Mutating a nanobody against a STAS domain protein

The target is a STAS domain-containing protein from Megamonas: MQITKTKDEKKPNMDCVNLLTSVLIYYPEISKISIEPDEKIYINYIIQKILTDEKIEKTRTLLEECLKSYHYLEKTQVECDEVKVNIEEKATFITIKRDMKTFSHGELRLINTLINEEFGELLIMDTDKIPMIDSTMLAQMDLIDTMFASLKINPVVEKMIGIREAGRVIVFNK

The starting binder is a 113-residue nanobody, numbered sequentially along its chain: DVQLVESGGGLVQPGGSLRLSCAASESIFPDYNMAWYRQGPGEQRELVAVIARRFIAIYADSVKGRFTISRDNAKNMVYLLMSNLRPEDTAVYYCNRGGSKPWGQGTQVTVSS

Computed backbone of the complex, before any changes:
């Protein structure tokens, strides 16, 4: 794992670094995750196939409807929710945008389960990381919950990006 | 354009169980999230459970641990298994796709001693 810091302004938000790192470790299906100073979180998936327009629309509708139901049942006053699906360079990119104030680990888990159920074998993911089902895995889940809570109180002041490259998780600011 | 017909309701004592069924008129079942709603006397219709894809289920807090939503895509059926029923579960239960389209007649569940 490699973390790059900017030397200019300040120390990076370490809670955000820990969150993005933990998410990418625990959820190998996610290709990129970012958090912006306007308190938005972006979750990206890459599907190694060009989806038809029909499949794209069905996928977007299923995701949007399921998340809407989740928000209703959790009584969440959502401020931002967007699902975008784009085709680029022989692949399909799914981007989910949410507001940090109302986003939760439970919703992240639901999103990831839906995407994996729909596209599993077509997802570009790091298969070298196998989560351990022990105290280490439980610590990662607790850390994610704690860091979400922390960032709702102390938002980032610069864009933070987590990506997966060559089997490594890299977190940096811009 | 899909017709949904609910069945399996009835009168049951507290603590009892019922299994509701929902039959769909068309075979494009796997493309939709399916849900059960209920409406008690004088109340607004409320979402109870959603099943996305084959097995991803989400429940209202009031029914977690007691109700199970499932689907059989080959038979175009959605089910709601209700256990440990309480008087407050008394309602007309409706099967629906995402809260839209015409609603069916529903099936009455009455929990009473």
């Amino acid at each position: 794992m490699q973390i790059t810091k900017t030397k200019d302004e300040k120390k990076p938000n370490m809670d955000c670094v820990n969150l993005l790192t933990s998410v990418l470790i625990y959820y190998p299906e996610i290709s990129k995750i970012s958090i912006e100073p306007d308190e938005k979180i972006y979750i990206n998936y890459i599907i190694q196939k060009i989806l038809t327009d029909e499949k794209i629309e069905k996928t977007r509708t299923l995701l949007e409807e399921c998340l809407k139901s989740y928000h209703y049942l959790e009584k969440t006053q959502v401020e931002c929710d967007e699902v975008k699906v784009n085709i680029e360079e022989k692949a399909t990119f799914i981007t989910i945008k949410r507001d940090m104030k109302t986003f939760s680990h439970g919703e992240l888990r639901l999103i990831n389960t839906l995407i994996n159920e729909e596209f599993g074998e077509l997802l570009i993911m790091d298969t070298d990381k196998i989560p351990m089902i022990d105290s280490t895995m439980l610590a990662q889940m607790d850390l994610i919950d704690t860091m979400f809570a922390s960032l709702k109180i102390n938002p980032v002041v610069e864009k933070m990006i987590g990506i997966r490259e060559a089997g490594r998780v890299i977190v940096f600011n811009k | 354009d899909v017709q949904l017909v609910e069945s399996g309701g009835g009168l049951v004592q507290p603590g009892g169980s019922l299994r509701l069924s929902c039959a769909a008129s068309e075979s494009i079942f796997p493309d939709y999230n399916m849900a059960w709603y209920r409406q008690g006397p004088g109340e607004q219709r409320e979402l109870v459970a959603v099943i996305a894809r084959r097995f991803i289920a989400i429940y209202a807090d009031s029914v977690k641990g007691r109700f199970t939503i499932s689907r059989d895509n080959a038979k175009n059926m959605v089910y709601l298994l209700m256990s440990n029923l309480r008087p407050e579960d008394t309602a007309v239960y409706y099967c629906n796709r995402g809260g839209s389209k015409p609603w069916g007649q529903g099936t009455q569940v009455t929990v009473s001693s």

The site is a helical surface, where the target's hydrophobic Leu62, Tyr70, Leu73, Leu110 and Leu114 lie among charged residues such as Lys58, Glu117 and Glu118. The nanobody meets it with its CDR1 and CDR2 loops and part of its framework. Every structure and binding effect here is predicted by computer, not measured. Each design mutates the best design so far, initially the starting nanobody, and is compared with it.

What happens with tyrosine in place of Asn33 and serine in place of Arg54? Predicted affinity decreases sharply, and no reliable pose emerges. Asn33, in CDR1, hydrogen-bonds to the backbone of the target's Leu62, while Arg54, in CDR2, only grazes its Glu117. A ring may be too bulky so near the helix.

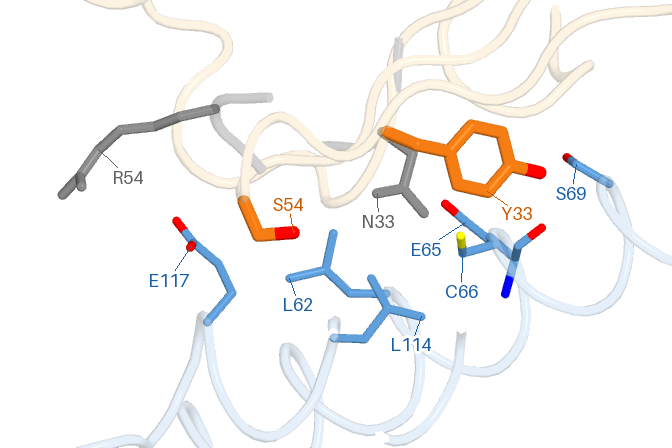
Tyr33 and Ser54 overlaid on the earlier pose near the target's Leu62 and Glu117, with old side chains gray, new ones orange and target residues blue. Here and below, any dashes link polar atoms that lie close in one sampled model; the text counts only contacts that most of the models share.

How about lysine in place of Asn33, tyrosine in place of Phe55 and glutamine in place of Ile56? The modelled interaction gets much weaker, with no convincing placement. Ile56 normally rests on the target's Thr113, Leu114 and Glu117, a fit that the longer glutamine may spoil, though any of the three mutations could be responsible.

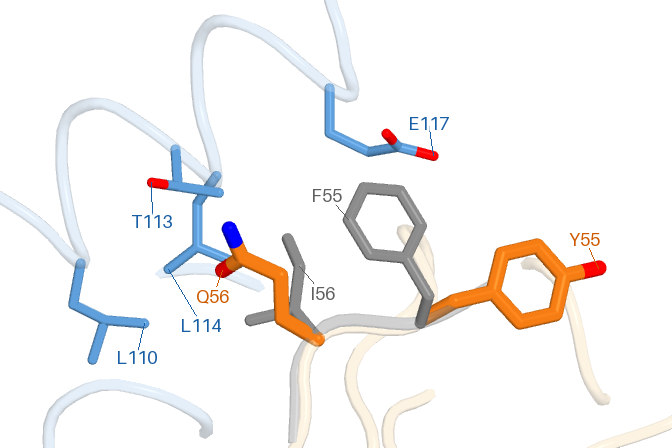
Gln56 and Tyr55 overlaid on the earlier pose by the target's Thr113, Leu114 and Glu117.

What does arginine in place of both Tyr32 and Ile58 do? It is predicted to diminish binding greatly, leaving the pose uncertain. Tyr32 has no lasting contact, but Ile58 nestles against the target's Tyr70, Leu73 and Leu110, where burying a charge is probably costly.

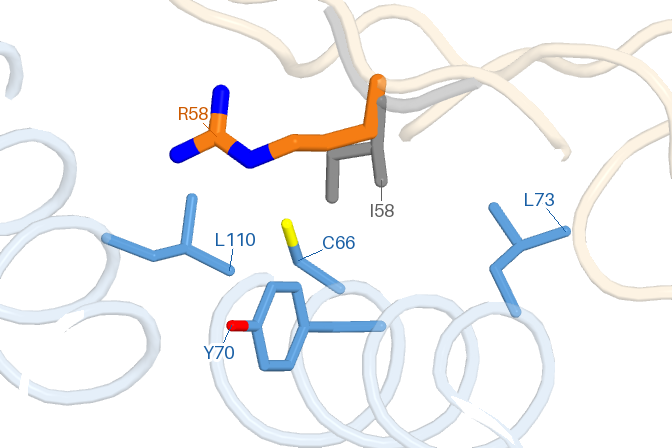
Arg58 overlaid on the earlier pose among the target's Tyr70, Leu73 and Leu110.

And glycine in place of Asp31, with threonine in place of Ile58? This is expected to be a far weaker binder, without a dependable pose. Glycine cannot keep Asp31's salt bridge to the target's Lys58, and threonine offers the hydrophobic patch less carbon and a hydroxyl.

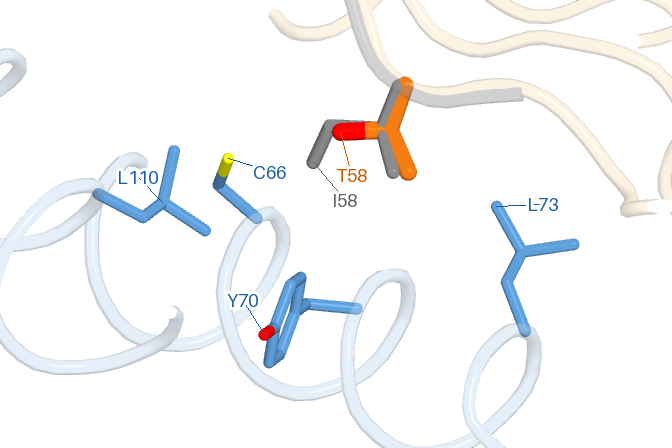
Thr58 overlaid on the earlier pose beside the target's Tyr70, Leu73 and Leu110.

How does CDR1 take histidine in place of Tyr32 and aspartate in place of Asn33? The pair is computed to be strongly unfavorable, and the complex is poorly defined. Aspartate is shaped like asparagine but cannot donate a hydrogen bond, and the target's nearby Glu65 may repel it.

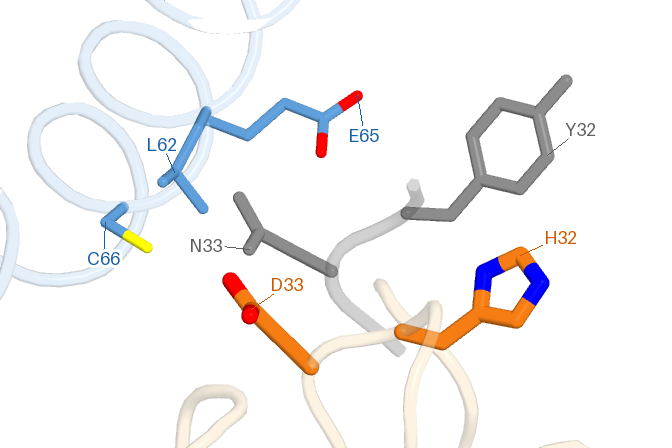
Asp33 and His32 near the target's Leu62, Glu65 and Cys66.

What about phenylalanine in place of Tyr32 and serine in place of Phe55? Predicted affinity is essentially unchanged. Position 32 still makes no steady contact, and Ser55 hydrogen-bonds to the target's Glu117, which Phe55 only brushed. That bond brings no evident gain, and the starting nanobody stays.

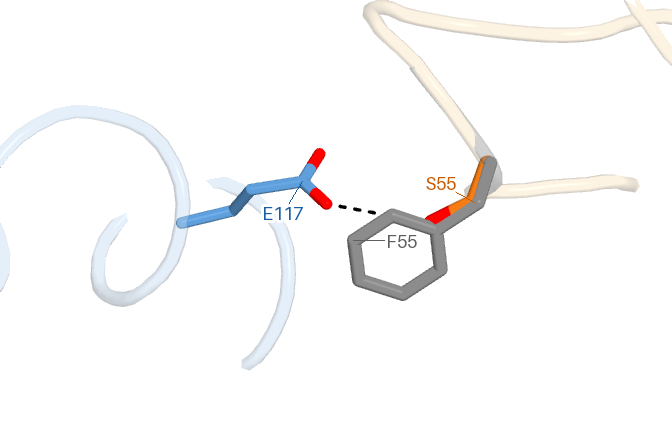
Ser55 next to the target's Glu117.

What comes of glycine in place of Asn33 and lysine in place of Arg54? Predicted affinity increases, and both mutations are carried forward. Gly33 loses the hydrogen bond to the target's Leu62, and Lys54 has no steady partner. Elsewhere, however, the binder's Tyr32 settles on the target's Thr61, and its Arg97 forms a salt bridge with the target's Glu65. Perhaps glycine leaves room for the loops to reseat.

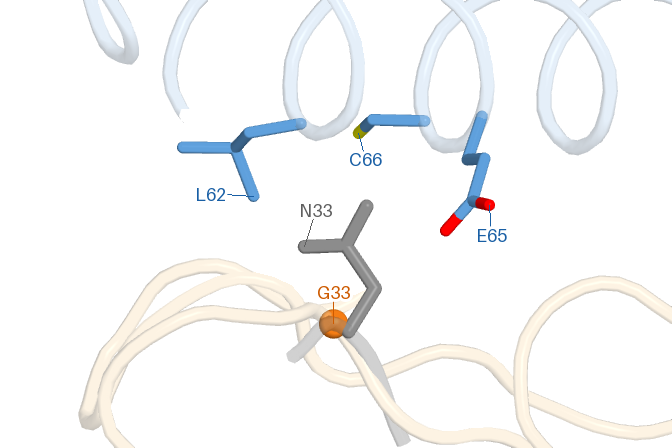
Gly33 facing the target's Leu62, Glu65 and Cys66.

What follows from methionine in place of Arg53 and tryptophan in place of Ile58? The modelled interaction gets far weaker, with no trustworthy pose. Methionine cannot reproduce Arg53's salt bridge to the target's Glu118, and tryptophan, although hydrophobic, may overfill the space isoleucine occupies.

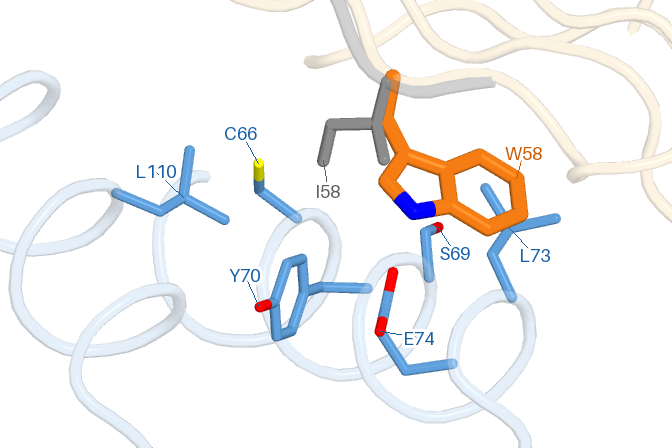
Trp58 overlaid on the earlier pose amid the target's Cys66, Tyr70, Leu73 and Leu110.

How does a design fare with threonine in place of Ile56 and tyrosine in place of Gly99? The pair is predicted to boost binding and joins the best design so far. Branched like isoleucine, Thr56 still lies against the target's Thr113 and Leu114, and now hydrogen-bonds to its Glu117 through both side chain and backbone. The binder's Arg53 also gains a backbone bond to that glutamate, though some packing is lost elsewhere. Tyr99, in CDR3, merely skims the target, so threonine seems the likelier contributor.

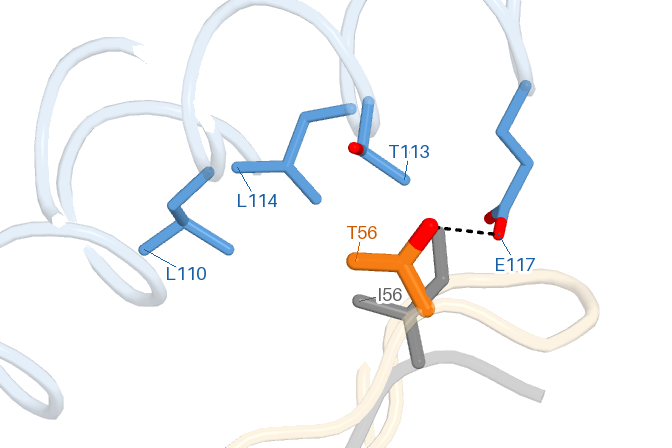
Thr56 beside the target's Thr113, Leu114 and Glu117.

What of arginine in place of Lys54, glycine in place of Phe55 and leucine in place of Ile58? Predicted affinity decreases. Arg54 gains a salt bridge to the target's Glu118, but the backbone bonds from positions 53 through 56 to its Glu117 disappear. Leu58 keeps contact with the target's Tyr70 and Leu110 but loses its Cys66 and Leu73, suggesting that shape matters as well as hydrophobicity.

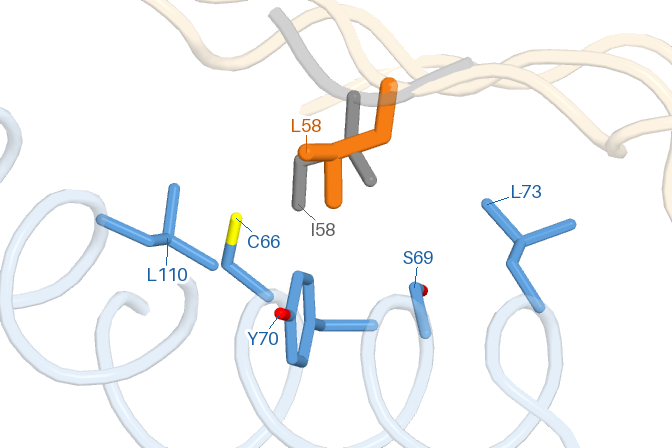
Leu58 among the target's Cys66, Tyr70, Leu73 and Leu110.

How does CDR2 respond to lysine in place of Val50 and serine in place of Lys54? The result is expected to be a much weaker binder, with no settled pose. Val50 lightly touches the target's Cys66 and Ser69, perhaps leaving little room for a long, charged chain. Serine also removes the lysine that lay against the target's Glu117.

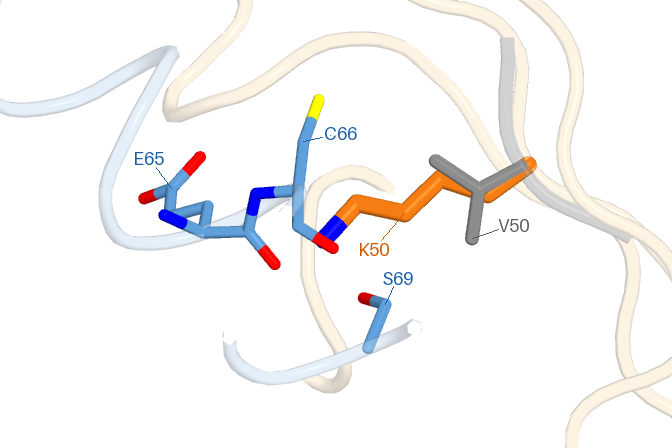
Lys50 overlaid on the earlier pose near the target's Glu65, Cys66 and Ser69.

What is the effect of tryptophan in place of Asp31 and tyrosine in place of Arg53? It is computed to be highly unfavorable, and the binder cannot be placed reliably. Neutral rings can form neither Asp31's salt bridge to the target's Lys58 nor Arg53's to its Glu118.

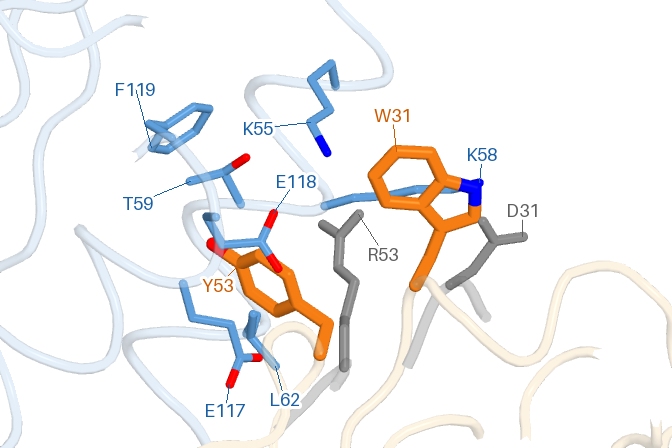
Tyr53 and Trp31 overlaid on the earlier pose by the target's Lys58, Leu62 and Glu118.

What happens with asparagine in place of Gly33, leucine in place of Gly98 and glutamine in place of Tyr99? The modelled interaction gets stronger, and all three are kept. The restored Asn33 hydrogen-bonds to the backbone of the target's Leu62 and now also to its Glu65. Leu98 leans on that same glutamate, where glycine had no steady contact, while Gln99 just reaches the target's Lys68. Engaging Glu65 from both CDR1 and CDR3 may explain the gain.

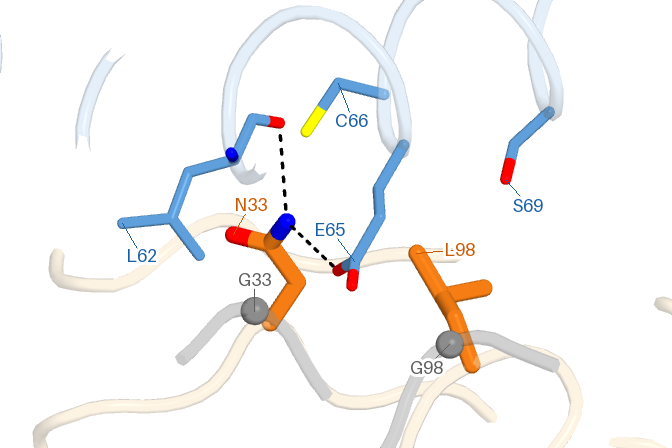
Asn33 and Leu98 around the target's Leu62, Glu65 and Ser69.

How about histidine in place of Ala52 and lysine in place of Phe55? These are predicted to diminish binding. His52 makes fuller contact with the target's Cys66 and Leu114, but positions 53, 54 and 55 lose their backbone bonds to its Glu117. Despite its opposite charge, Lys55 hardly meets that glutamate.

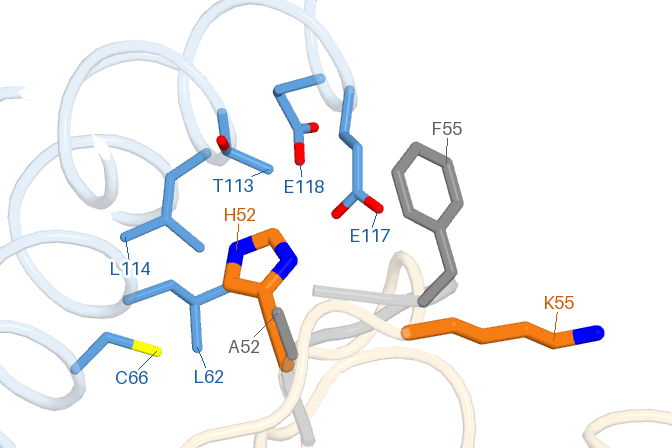
His52 and Lys55 near the target's Cys66, Leu114 and Glu117.

And glycine in place of Arg53, with serine in place of Thr56? Predicted affinity decreases steeply. Gly53 gives up the salt bridge to the target's Glu118 and the contact with its Leu62. Ser56 retains a hydroxyl yet holds only the target's Leu114, losing the bonds to its Glu117. Threonine's methyl group may help orient that hydroxyl.

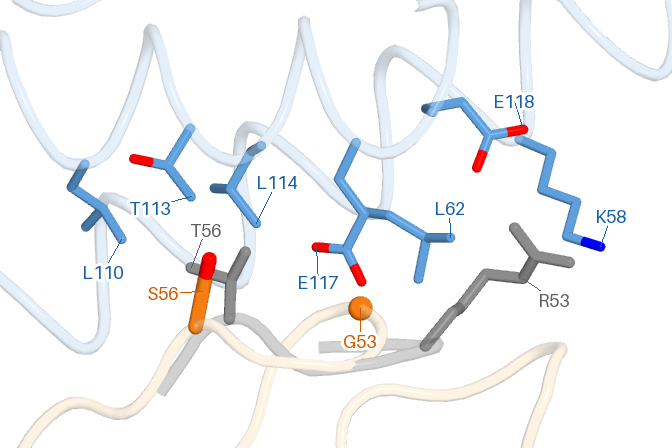
Ser56 and Gly53 facing the target's Leu62, Leu114, Glu117 and Glu118.

What do asparagine in place of Asp31 and arginine in place of Ala52 bring? The modelled interaction gets much weaker, and no clear pose is found. Asp31 by now touches the target only faintly, so suspicion falls on arginine, probably too large for alanine's spot beside the target's Cys66 and Leu114.

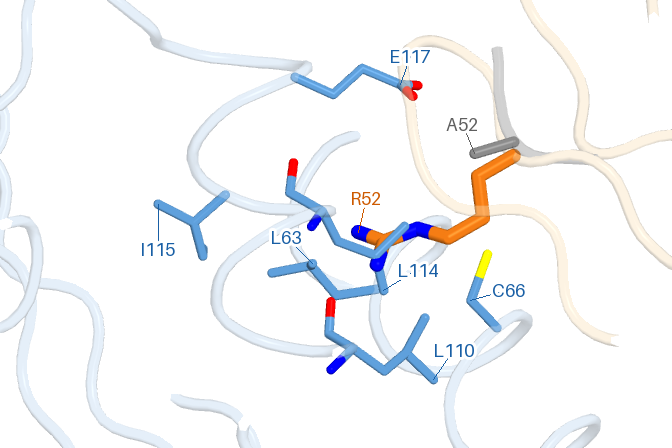
Arg52 overlaid on the earlier pose by the target's Cys66, Leu114 and Glu117.

What about valine in place of Asp31 and asparagine in place of Thr56? This design is expected to be a far weaker binder, its position unresolved. Asparagine can donate hydrogen bonds, but it may lack the shape to lie on the target's Thr113 and Leu114 while reaching its Glu117.

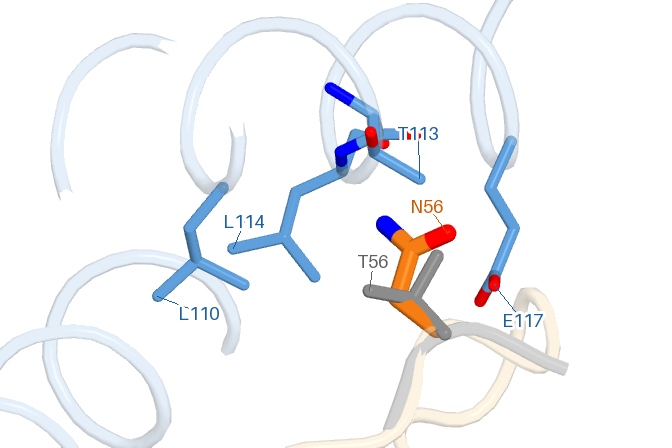
Asn56 overlaid on the earlier pose near the target's Thr113, Leu114 and Glu117.

What results from isoleucine in place of Val50, leucine in place of Phe55 and phenylalanine in place of Leu98? The combination is computed to be very unfavorable. Ile50 presses on the target's Ser69, and Phe98 spreads over its Glu65, Lys68 and Ser69. But positions 53, 54 and 55 lose their backbone bonds to the target's Glu117, which apparently outweighs the added packing.

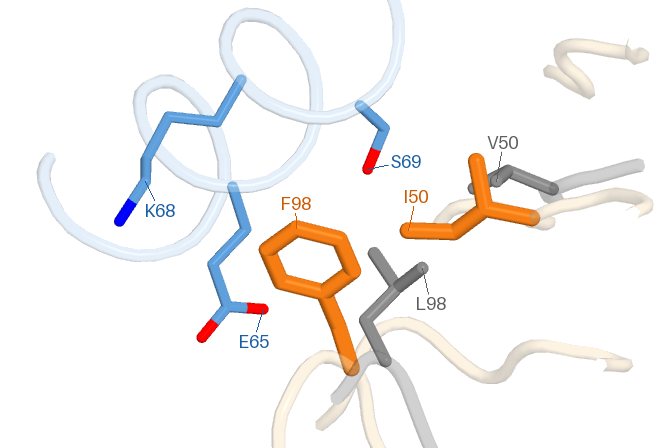
Phe98 and Ile50 beside the target's Glu65, Lys68 and Ser69.

The best design overall carries Lys54, Thr56, Leu98 and Gln99, with Asn33 restored. It has a confidently modelled interface and is expected to be a much stronger binder than the start: DVQLVESGGGLVQPGGSLRLSCAASESIFPDYNMAWYRQGPGEQRELVAVIARKFTAIYADSVKGRFTISRDNAKNMVYLLMSNLRPEDTAVYYCNRLQSKPWGQGTQVTVSS

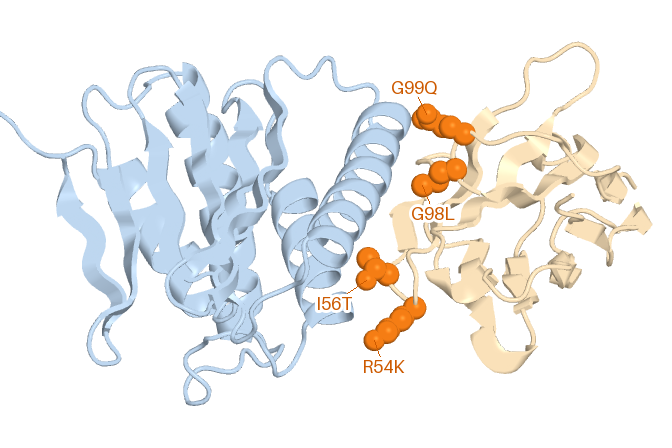
The final complex, target pale blue and binder pale orange, with side chains that differ from the start as orange spheres.

Because the mutations came in groups, individual preferences are inferences. The predictions favor a CDR2 backbone that hydrogen-bonds to the target's Glu117 from positions 53 through 56, with Lys54 and Phe55 resting against it. They favor arginine at 53 to pair with the target's Glu118, and small, branched threonine at 56 to combine packing with hydrogen bonding. Isoleucine at 58 suits the patch formed by the target's Cys66, Tyr70, Leu73 and Leu110, while the binder's framework Leu47 covers the target's Tyr72 and Leu73. Around the target's Glu65, the preferred partners are a neutral hydrogen-bond donor at 33, asparagine, and leucine at 98.

The predictions argue against bulk or charge at binder positions 33, 50 and 52, against replacing Arg53 or Ile58, and against extra contacts that come at the expense of the backbone bonds to the target's Glu117.